# Reading the Interface of a UreE Minibinder

A loop proline, with its rigid nonpolar ring, marks this site on urease accessory protein UreE from Eubacteriales. Nearby lie leucines, an arginine and several acidic residues.

Target sequence, possibly one domain of the protein: MIFKEVLGNLHDLDIPDHRIEKVALEWFELDKRLLCKTTDKGNDIGIAVEGRRRLRHGDILFLTPERVIAVEVLPTKAIVLEPRNMPEMAQVCYQLGNRHAPLYMSGEQILVPFDQTIVELFERLNIPVKIERRRLEHGLRPESPHHH

Starting minibinder, 72 residues: SEEEAEREARRMRRLLRELESLLDRGAPNKEIRQVINRALDLLFNGNMKSKTRDKLGDQLVKYIREWMRRQQ

Co-folded model of the target and the binder:
């Protein structure tokens, strides 16, 4: 079964957790055009959502009175940076951009997938680094229409 | 009981009529969401007869899909 659209998000619907069939996705899979996955119930599915936004935790792929299939974004080991002022924010973003590092946001926190060389970079710059398990959902790029 | 199942079916039909009305007049999303979630509770946690639950559940899903499409 291939799902070609996101129908909505579990945030908006009160569905009992035991009724939800989950498809686990890694952070680096959320932008892929085509995914072949096995759900937590052992069902093989395809995800081919066109023209679009990064998949998010709780996105609904299938909705019937009997079954709900939704995305579960797995937490990953991440570098958490908390810039203390705008000059520090600029420095962090500049260095990450210079390295082409994937960069995500959570409030005022900057999140990057774990990379020891990035840890060492910010330690040399005296910018505190935390390591936490986090869902990397919200990139810097605003959602834009994709066509074709 | 059979009486409880019929009472729940009547309640679900009222919720579906209310939901259709809310969608037709473009009611606020908060109001629509509340009715949807009451209907989902009845669908997933209620005791309607199987054929009735399937029929009314399909109608509920149709309205949910319409509402979500309008928000895109």
């Amino acid at each position: 079964m291939i799902f070609k659209e996101v129908l909505g998000n579990l945030h908006d619907l009160d569905i009992p957790d035991h009724r939800i069939e989950k498809v686990a996705l890694e952070w680096f899979e959320l932008d892929k055009r085509l995914l072949c996955k096995t759900t937590d119930k052992g069902n093989d599915i395809g995800i081919a959502v066109e023209g679009r936004r990064r998949l998010r935790h709780g996105d609904i792929l299938f909705l019937t009175p009997e079954r709900v299939i939704a995305v579960e974004v797995l937490p990953t080991k991440a570098i958490v940076l908390e810039p203390r002022n705008m000059p520090e924010m600029a420095q962090v973003c500049y260095q990450l951009g210079n390295r082409h590092a994937p960069l995500y946001m959570s409030g005022e926190q900057i999140l990057v997938p774990f990379d020891q060389t990035i840890v060492e970079l910010f330690e040399r710059l005296n910018i505190p680094v935390k390591i936490e398990r986090r869902r990397l959902e919200h990139g810097l790029r605003p959602e834009s229409p994709h066509h074709h | 009981s059979e009486e409880e199942a019929e009472r729940e079916a009547r309640r679900m039909r009222r919720l579906l009529r209310e939901l259709e009305s809310l969608l037709d007049r473009g009611a606020p999303n908060k109001e629509i969401r509340q009715v949807i979630n009451r209907a989902l509770d009845l669908l997933f946690n209620g005791n309607m007869k199987s054929k009735t639950r399937d029929k009314l559940g399909d109608q509920l899903v149709k309205y949910i899909r319409e509402w979500m499409r309008r928000q895109q």

Every structure here, and every verdict on whether binding improves, weakens or holds, is computed rather than measured.

In the starting model, binder helix 2 lies along target Leu13 to Arg19, while helix 3 faces target Leu7 and Leu63 to Glu66. Each round mutates the reference, meaning the best binder so far, and only a variant that ranks higher replaces it.

## Along helix 3

Problem: What happens when binder Arg65 goes to Tyr and the terminal Gln72 to Met?

Solution: Predicted affinity falls sharply. Tyrosine keeps arginine's contact with target Leu7 and adds a hydrogen bond to Glu5. Methionine grazes target Val6, His146 and His147, where glutamine has no lasting partner. These contacts do not explain the drop, and neither mutation can be blamed alone.

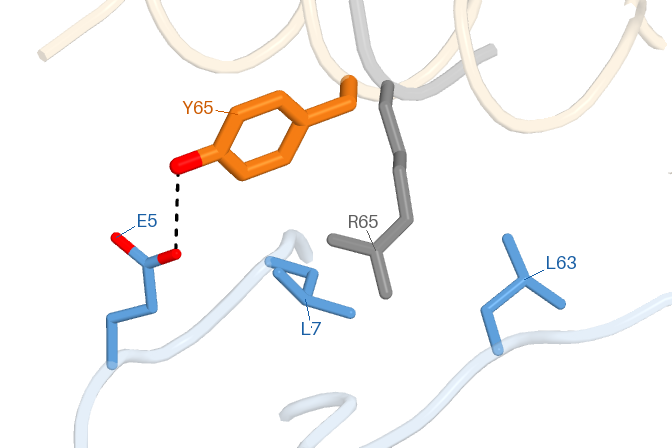
Arg65 to Tyr, with the old side chain gray, the new one orange, and target Glu5, Leu7 and Leu63 blue. Only one of the repeated predictions is pictured each time, with dashes for its possible hydrogen bonds; a bond that most other predictions lack is treated as absent in the text.

Problem: How does Ser50 to Pro, early in helix 3, fare?

Solution: The ranking hardly moves, and serine stays. Neither residue steadily touches the target, and proline is often tolerated near the start of a helix.

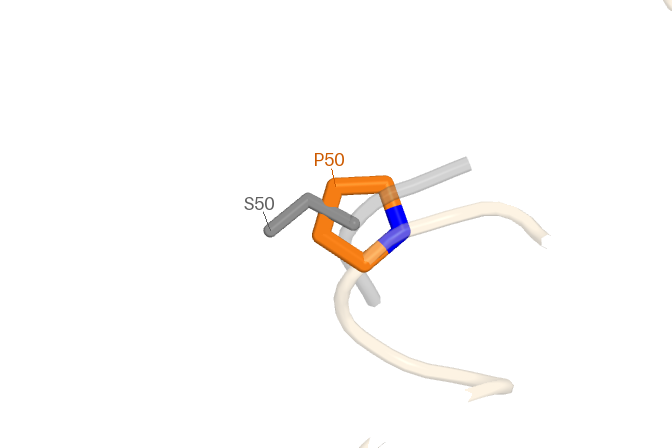
Ser50 to Pro, with no target residue close enough to draw.

Problem: What does Arg65 to Ile do?

Solution: It ranks higher and becomes the reference. Arginine rests against target Leu7, whereas isoleucine only brushes Leu63, but binder Met68 now reaches target Ile60. The benefit may therefore come from how the helix settles.

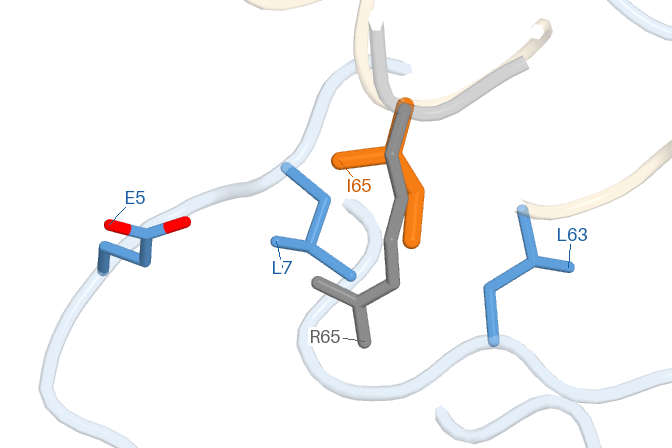
Arg65 to Ile beside target Glu5, Leu7 and Leu63.

Problem: One turn away, what comes of Val61 to Ile?

Solution: The calculation has no clear preference, so valine remains. Both residues meet target Leu63, Thr64 and Pro65. The extra carbon finds no new partner, and binder Ile64 loses touch with target Leu63.

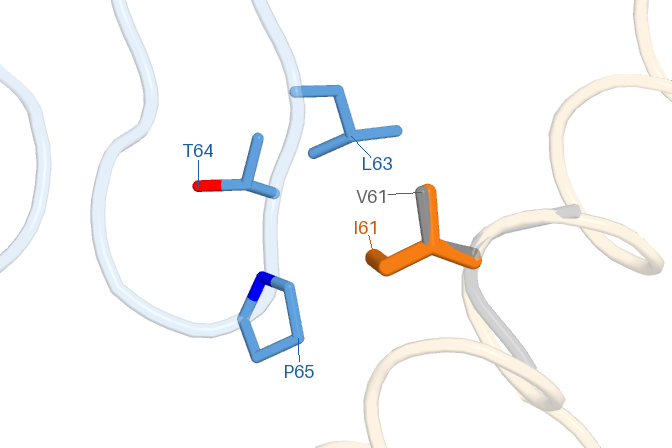
Val61 to Ile near target Leu63, Thr64 and Pro65.

Problem: How does Ile65 to Tyr compare with the reference?

Solution: It is strongly disfavored. Tyrosine engages more than isoleucine does, lying against target Leu7 and Leu63 and hydrogen bonding to the latter's backbone. However, binder Ile64 loses target Leu13, and binder Met68 loses target Ile60. The large ring may make its own contacts at its neighbors' expense.

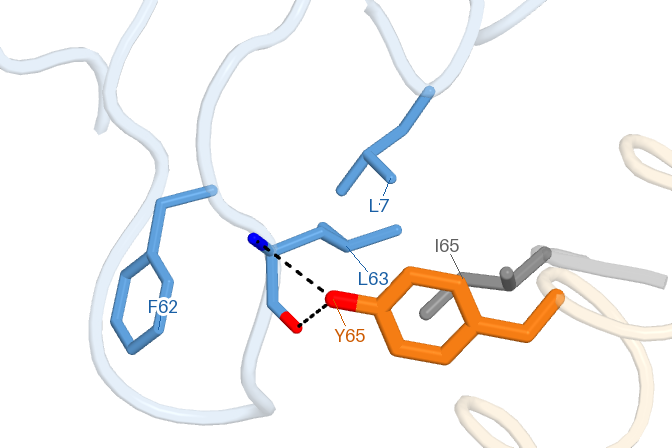
Ile65 to Tyr with target Leu7, Phe62 and Leu63.

Problem: What follows from Gly57 to Val, within helix 3?

Solution: The variant ranks far lower. Glycine just skims target Pro65, and with valine the binder cannot be placed reliably. A branched side chain is probably too bulky for this gap.

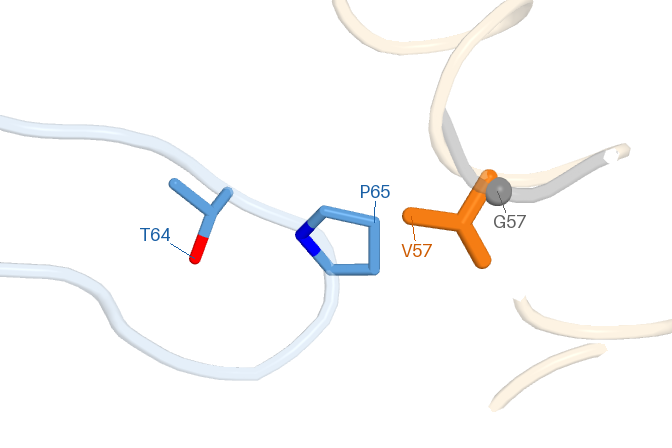
Gly57 to Val, laid onto the earlier pose, by target Thr64 and Pro65.

## Where helices 2 and 3 flank target Leu13

Problem: What results from pairing Asn37 to Leu in helix 2 with Ile64 to Pro in helix 3?

Solution: The pair is expected to hurt badly, and no dependable complex emerges. In the reference, Asn37 hydrogen bonds to the backbone of target Asp14, while Ile64 touches target Leu13 and Leu63. Leucine's side chain cannot make that bond, and proline tends to disrupt a helix from within, so either could be responsible.

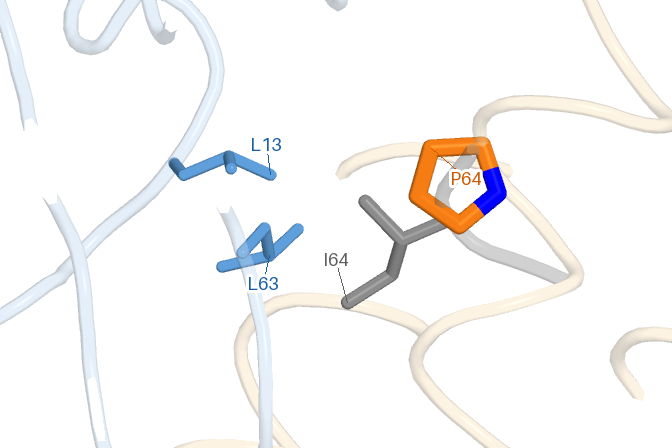
Ile64 to Pro, laid onto the earlier pose, by target Leu13 and Leu63.

Problem: How do Phe44 to Tyr, in helix 2, and Ile64 to Leu fare together?

Solution: Predicted affinity holds about level, and neither is kept. The ring still meets target Ile15, Pro16 and Arg19, and leucine retains target Leu13 and Leu63. Changes elsewhere may cancel: binder Asn37 gains a hydrogen bond to the backbone of target Asp12, while binder Arg33 loses its salt bridge to that residue.

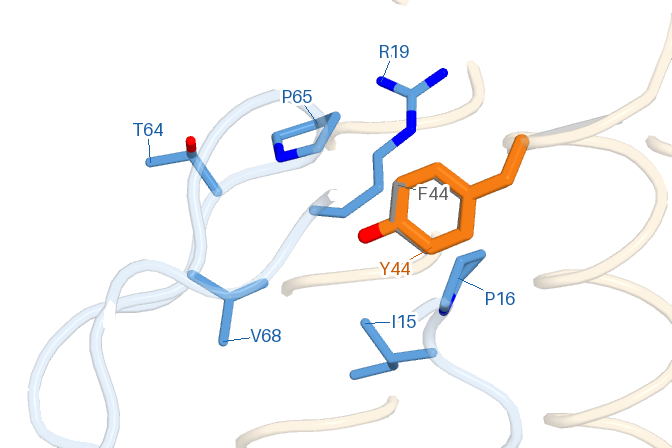
Phe44 to Tyr among target Ile15, Pro16, Arg19 and Pro65.

## The length of helix 3

Problem: Near the helix's far end, what is the effect of Arg69 to Met?

Solution: It is inferior by the score. Arginine's salt bridge with target Glu5 disappears, and the binder adopts another pose, with methionine against target Leu140 and Arg141. The charge pair may help orient the helix.

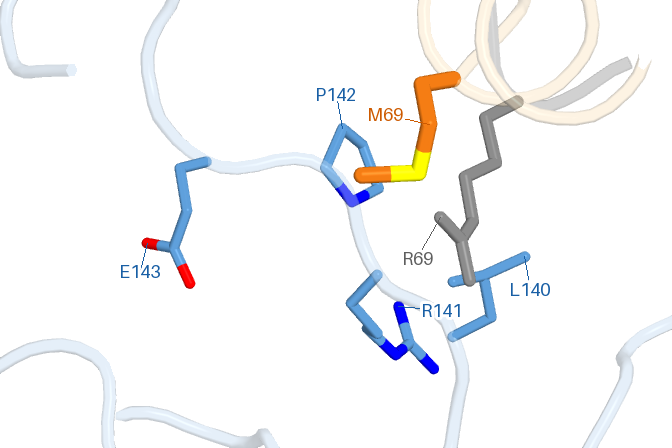
Arg69 to Met, with the old binder laid onto the new pose, near target Leu140 and Arg141.

Problem: What about Lys55 to Ile combined with Ile64 to Leu?

Solution: The calculation favors the pair, and both enter the reference. Position 55 has no stable target contact before or after, and leucine keeps isoleucine's partners, target Leu13 and Leu63. Binder Asn37 gains the bond to target Asp12's backbone and binder Ile65 settles against target Leu63, though other contacts lapse. Similar shifts accompany the neutral round with Tyr44, so they do not explain the gain, and neither mutation earns sole credit.

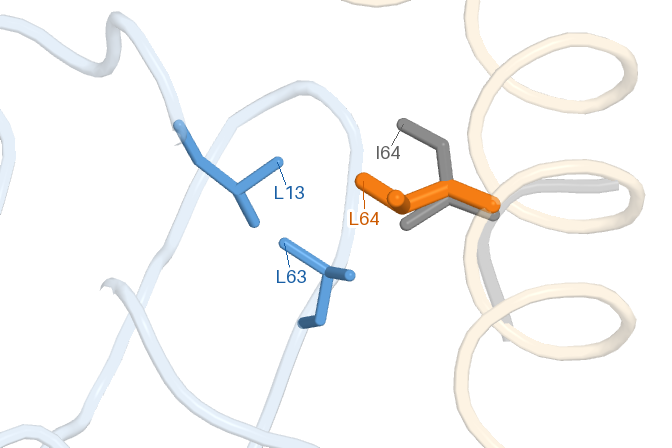
Ile64 to Leu beside target Leu13 and Leu63.

## The target's N-terminal loop

Problem: How does binder Asn37 to Val turn out?

Solution: Predicted affinity plunges, with no trustworthy placement of the binder. Asparagine's amide hydrogen bonds to the backbone of target Asp12 and Asp14, which valine's side chain cannot do. Losing this polar anchor is a likely cause, consistent with the round containing Leu37.

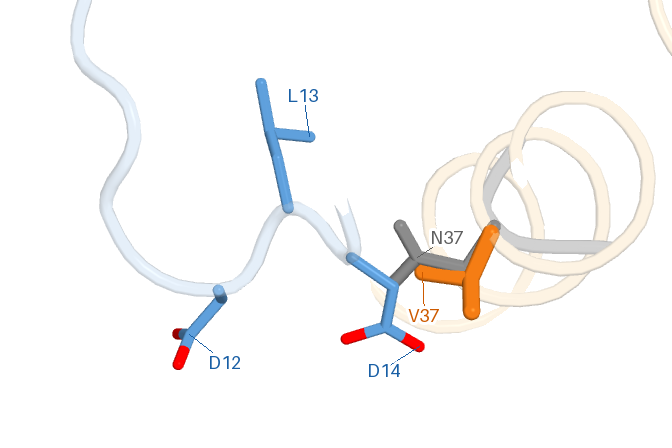
Asn37 to Val, laid onto the earlier pose, by target Asp12, Leu13 and Asp14.

Problem: What does Met68 to Leu, in helix 3, change?

Solution: The design ranks much lower. Both side chains cover target Leu7 and Gly8, but only methionine extends to Ile60. Binder Asn37 and Ile65 also lose packing contacts. Methionine's length and flexibility appear to matter beyond its hydrophobicity.

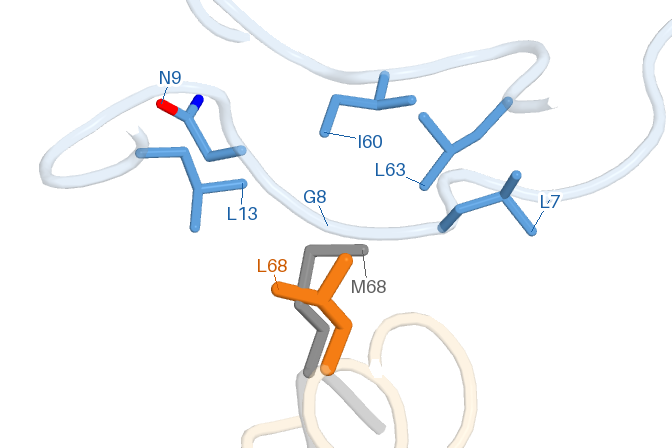
Met68 to Leu near target Leu7, Gly8 and Ile60.

Problem: Where does Phe44 to Trp rank?

Solution: It falls far below the reference. Tryptophan keeps target Ile15, Pro16 and Arg19 and hydrogen bonds to the backbone of Pro65. Meanwhile, binder Arg53 loses its own bond to that backbone, and binder Asn37 loses its bond to target Asp12. The double ring may be large enough to unsettle the surrounding fit.

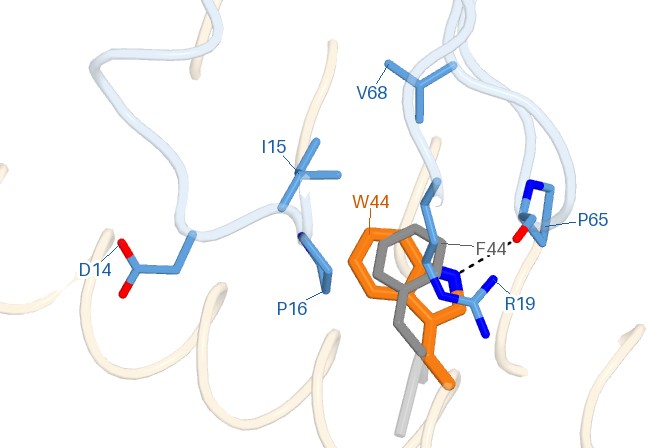
Phe44 to Trp among target Ile15, Pro16, Arg19 and Pro65.

## Between target Pro65 and Leu7

Problem: What is the outcome of binder Gly57 to Ala?

Solution: Predicted affinity rises, and alanine joins the reference. Its methyl group rests on target Pro65, which glycine scarcely reaches. Binder Phe44 also gains Pro65 and a backbone hydrogen bond to target Arg19, although binder Arg53 loses its hydrogen bond to the proline. Given the valine result, the gap seems to hold about one methyl group, and alanine may also steady the helix.

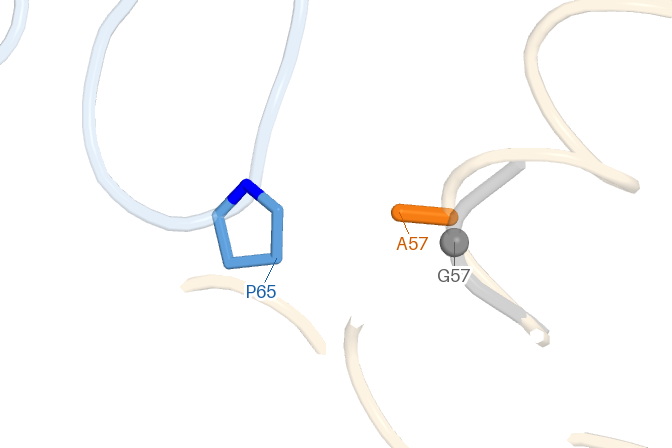
Gly57 to Ala, with the old binder laid onto the new pose, beside target Pro65.

Problem: How does the design respond to Leu64 to Lys?

Solution: The mutation is heavily disfavored, leaving the binding pose uncertain. In the current reference, leucine lies against target Leu7. Lysine would bring a charge into this nonpolar patch, probably at a high cost in lost hydration.

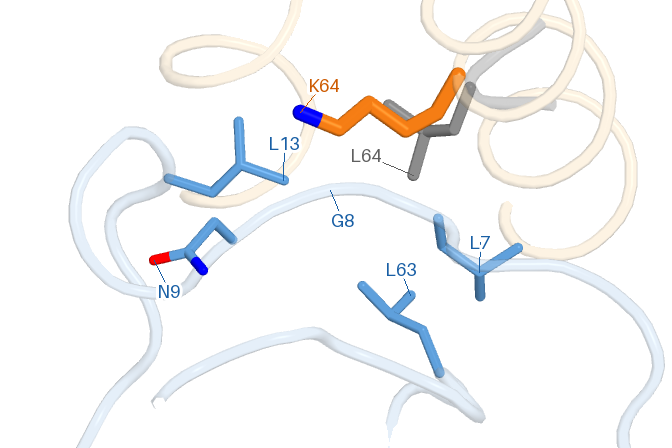
Leu64 to Lys, laid onto the earlier pose, near target Leu7, Leu13 and Leu63.

## The acidic edges

Problem: What happens with binder Arg69 to Val?

Solution: It is expected to hurt. The salt bridge to target Glu5 is lost, and valine meets target Leu140 in a changed pose. This echoes methionine and supports an orienting role for the charge.

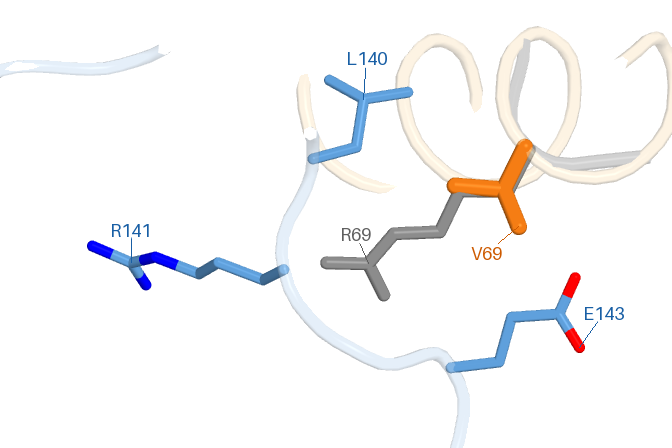
Arg69 to Val, with the old binder laid onto the new pose, near target Leu140, Arg141 and Glu143.

Problem: What does Ile65 to Arg, restoring the starting residue, do now?

Solution: The two rank about equally, so isoleucine stays. It now touches target Glu5 and Leu7, while arginine gives up Leu7 and forms a salt bridge with Glu5. Isoleucine's earlier advantage apparently depends on the surrounding sequence.

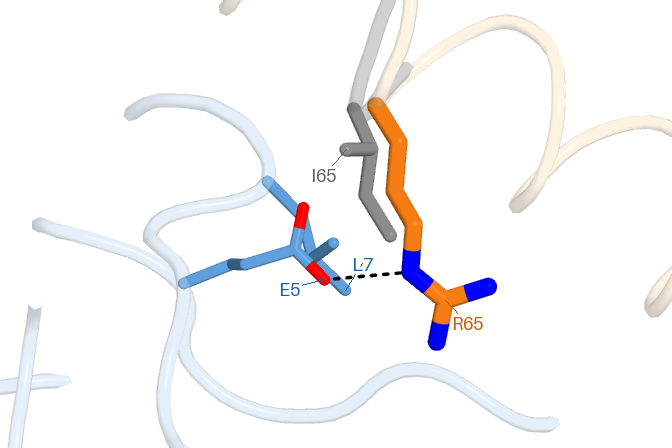
Ile65 to Arg beside target Glu5 and Leu7.

Problem: How does Asp54 to Glu, in helix 3, compare?

Solution: Predicted affinity is essentially unchanged, and aspartate remains. Either acid sits near target Glu66, so lengthening the side chain leaves the like charges close together.

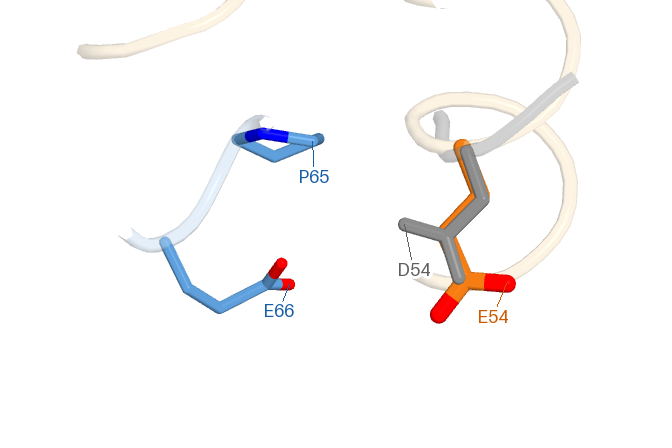
Asp54 to Glu near target Pro65 and Glu66.

## The whole interface

The best design carries Lys55 to Ile, Gly57 to Ala, Ile64 to Leu and Arg65 to Ile. It ranks far above the start, with a confidently predicted interface.

Final sequence: SEEEAEREARRMRRLLRELESLLDRGAPNKEIRQVINRALDLLFNGNMKSKTRDILADQLVKYLIEWMRRQQ

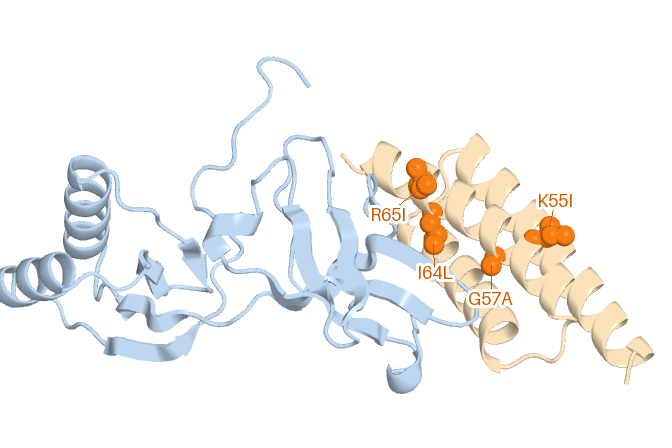
The final complex, with the target pale blue, the binder pale orange, and side chains that differ from the start as orange spheres.

On binder helix 2, the predictions favor asparagine at 37, bonding to the backbone of target Asp12 and Asp14, and a single aromatic ring at 44, against target Ile15, Pro16 and Arg19.

On helix 3, they favor nonpolar side chains of fitting size: alanine at 57 against target Pro65, valine or isoleucine at 61, an aliphatic residue such as leucine at 64, and flexible methionine at 68 over target Leu7 and Gly8. Position 65 accepts isoleucine or arginine in the final setting, and arginine at 69 pairs with target Glu5.

The predictions argue against excess bulk (Trp44, Val57, Tyr65), shorter leucine at 68, lysine at 64, and nonpolar replacements at 37 or 69. They favor preserving the fit of neighboring residues over adding a hydrogen bond through a larger ring.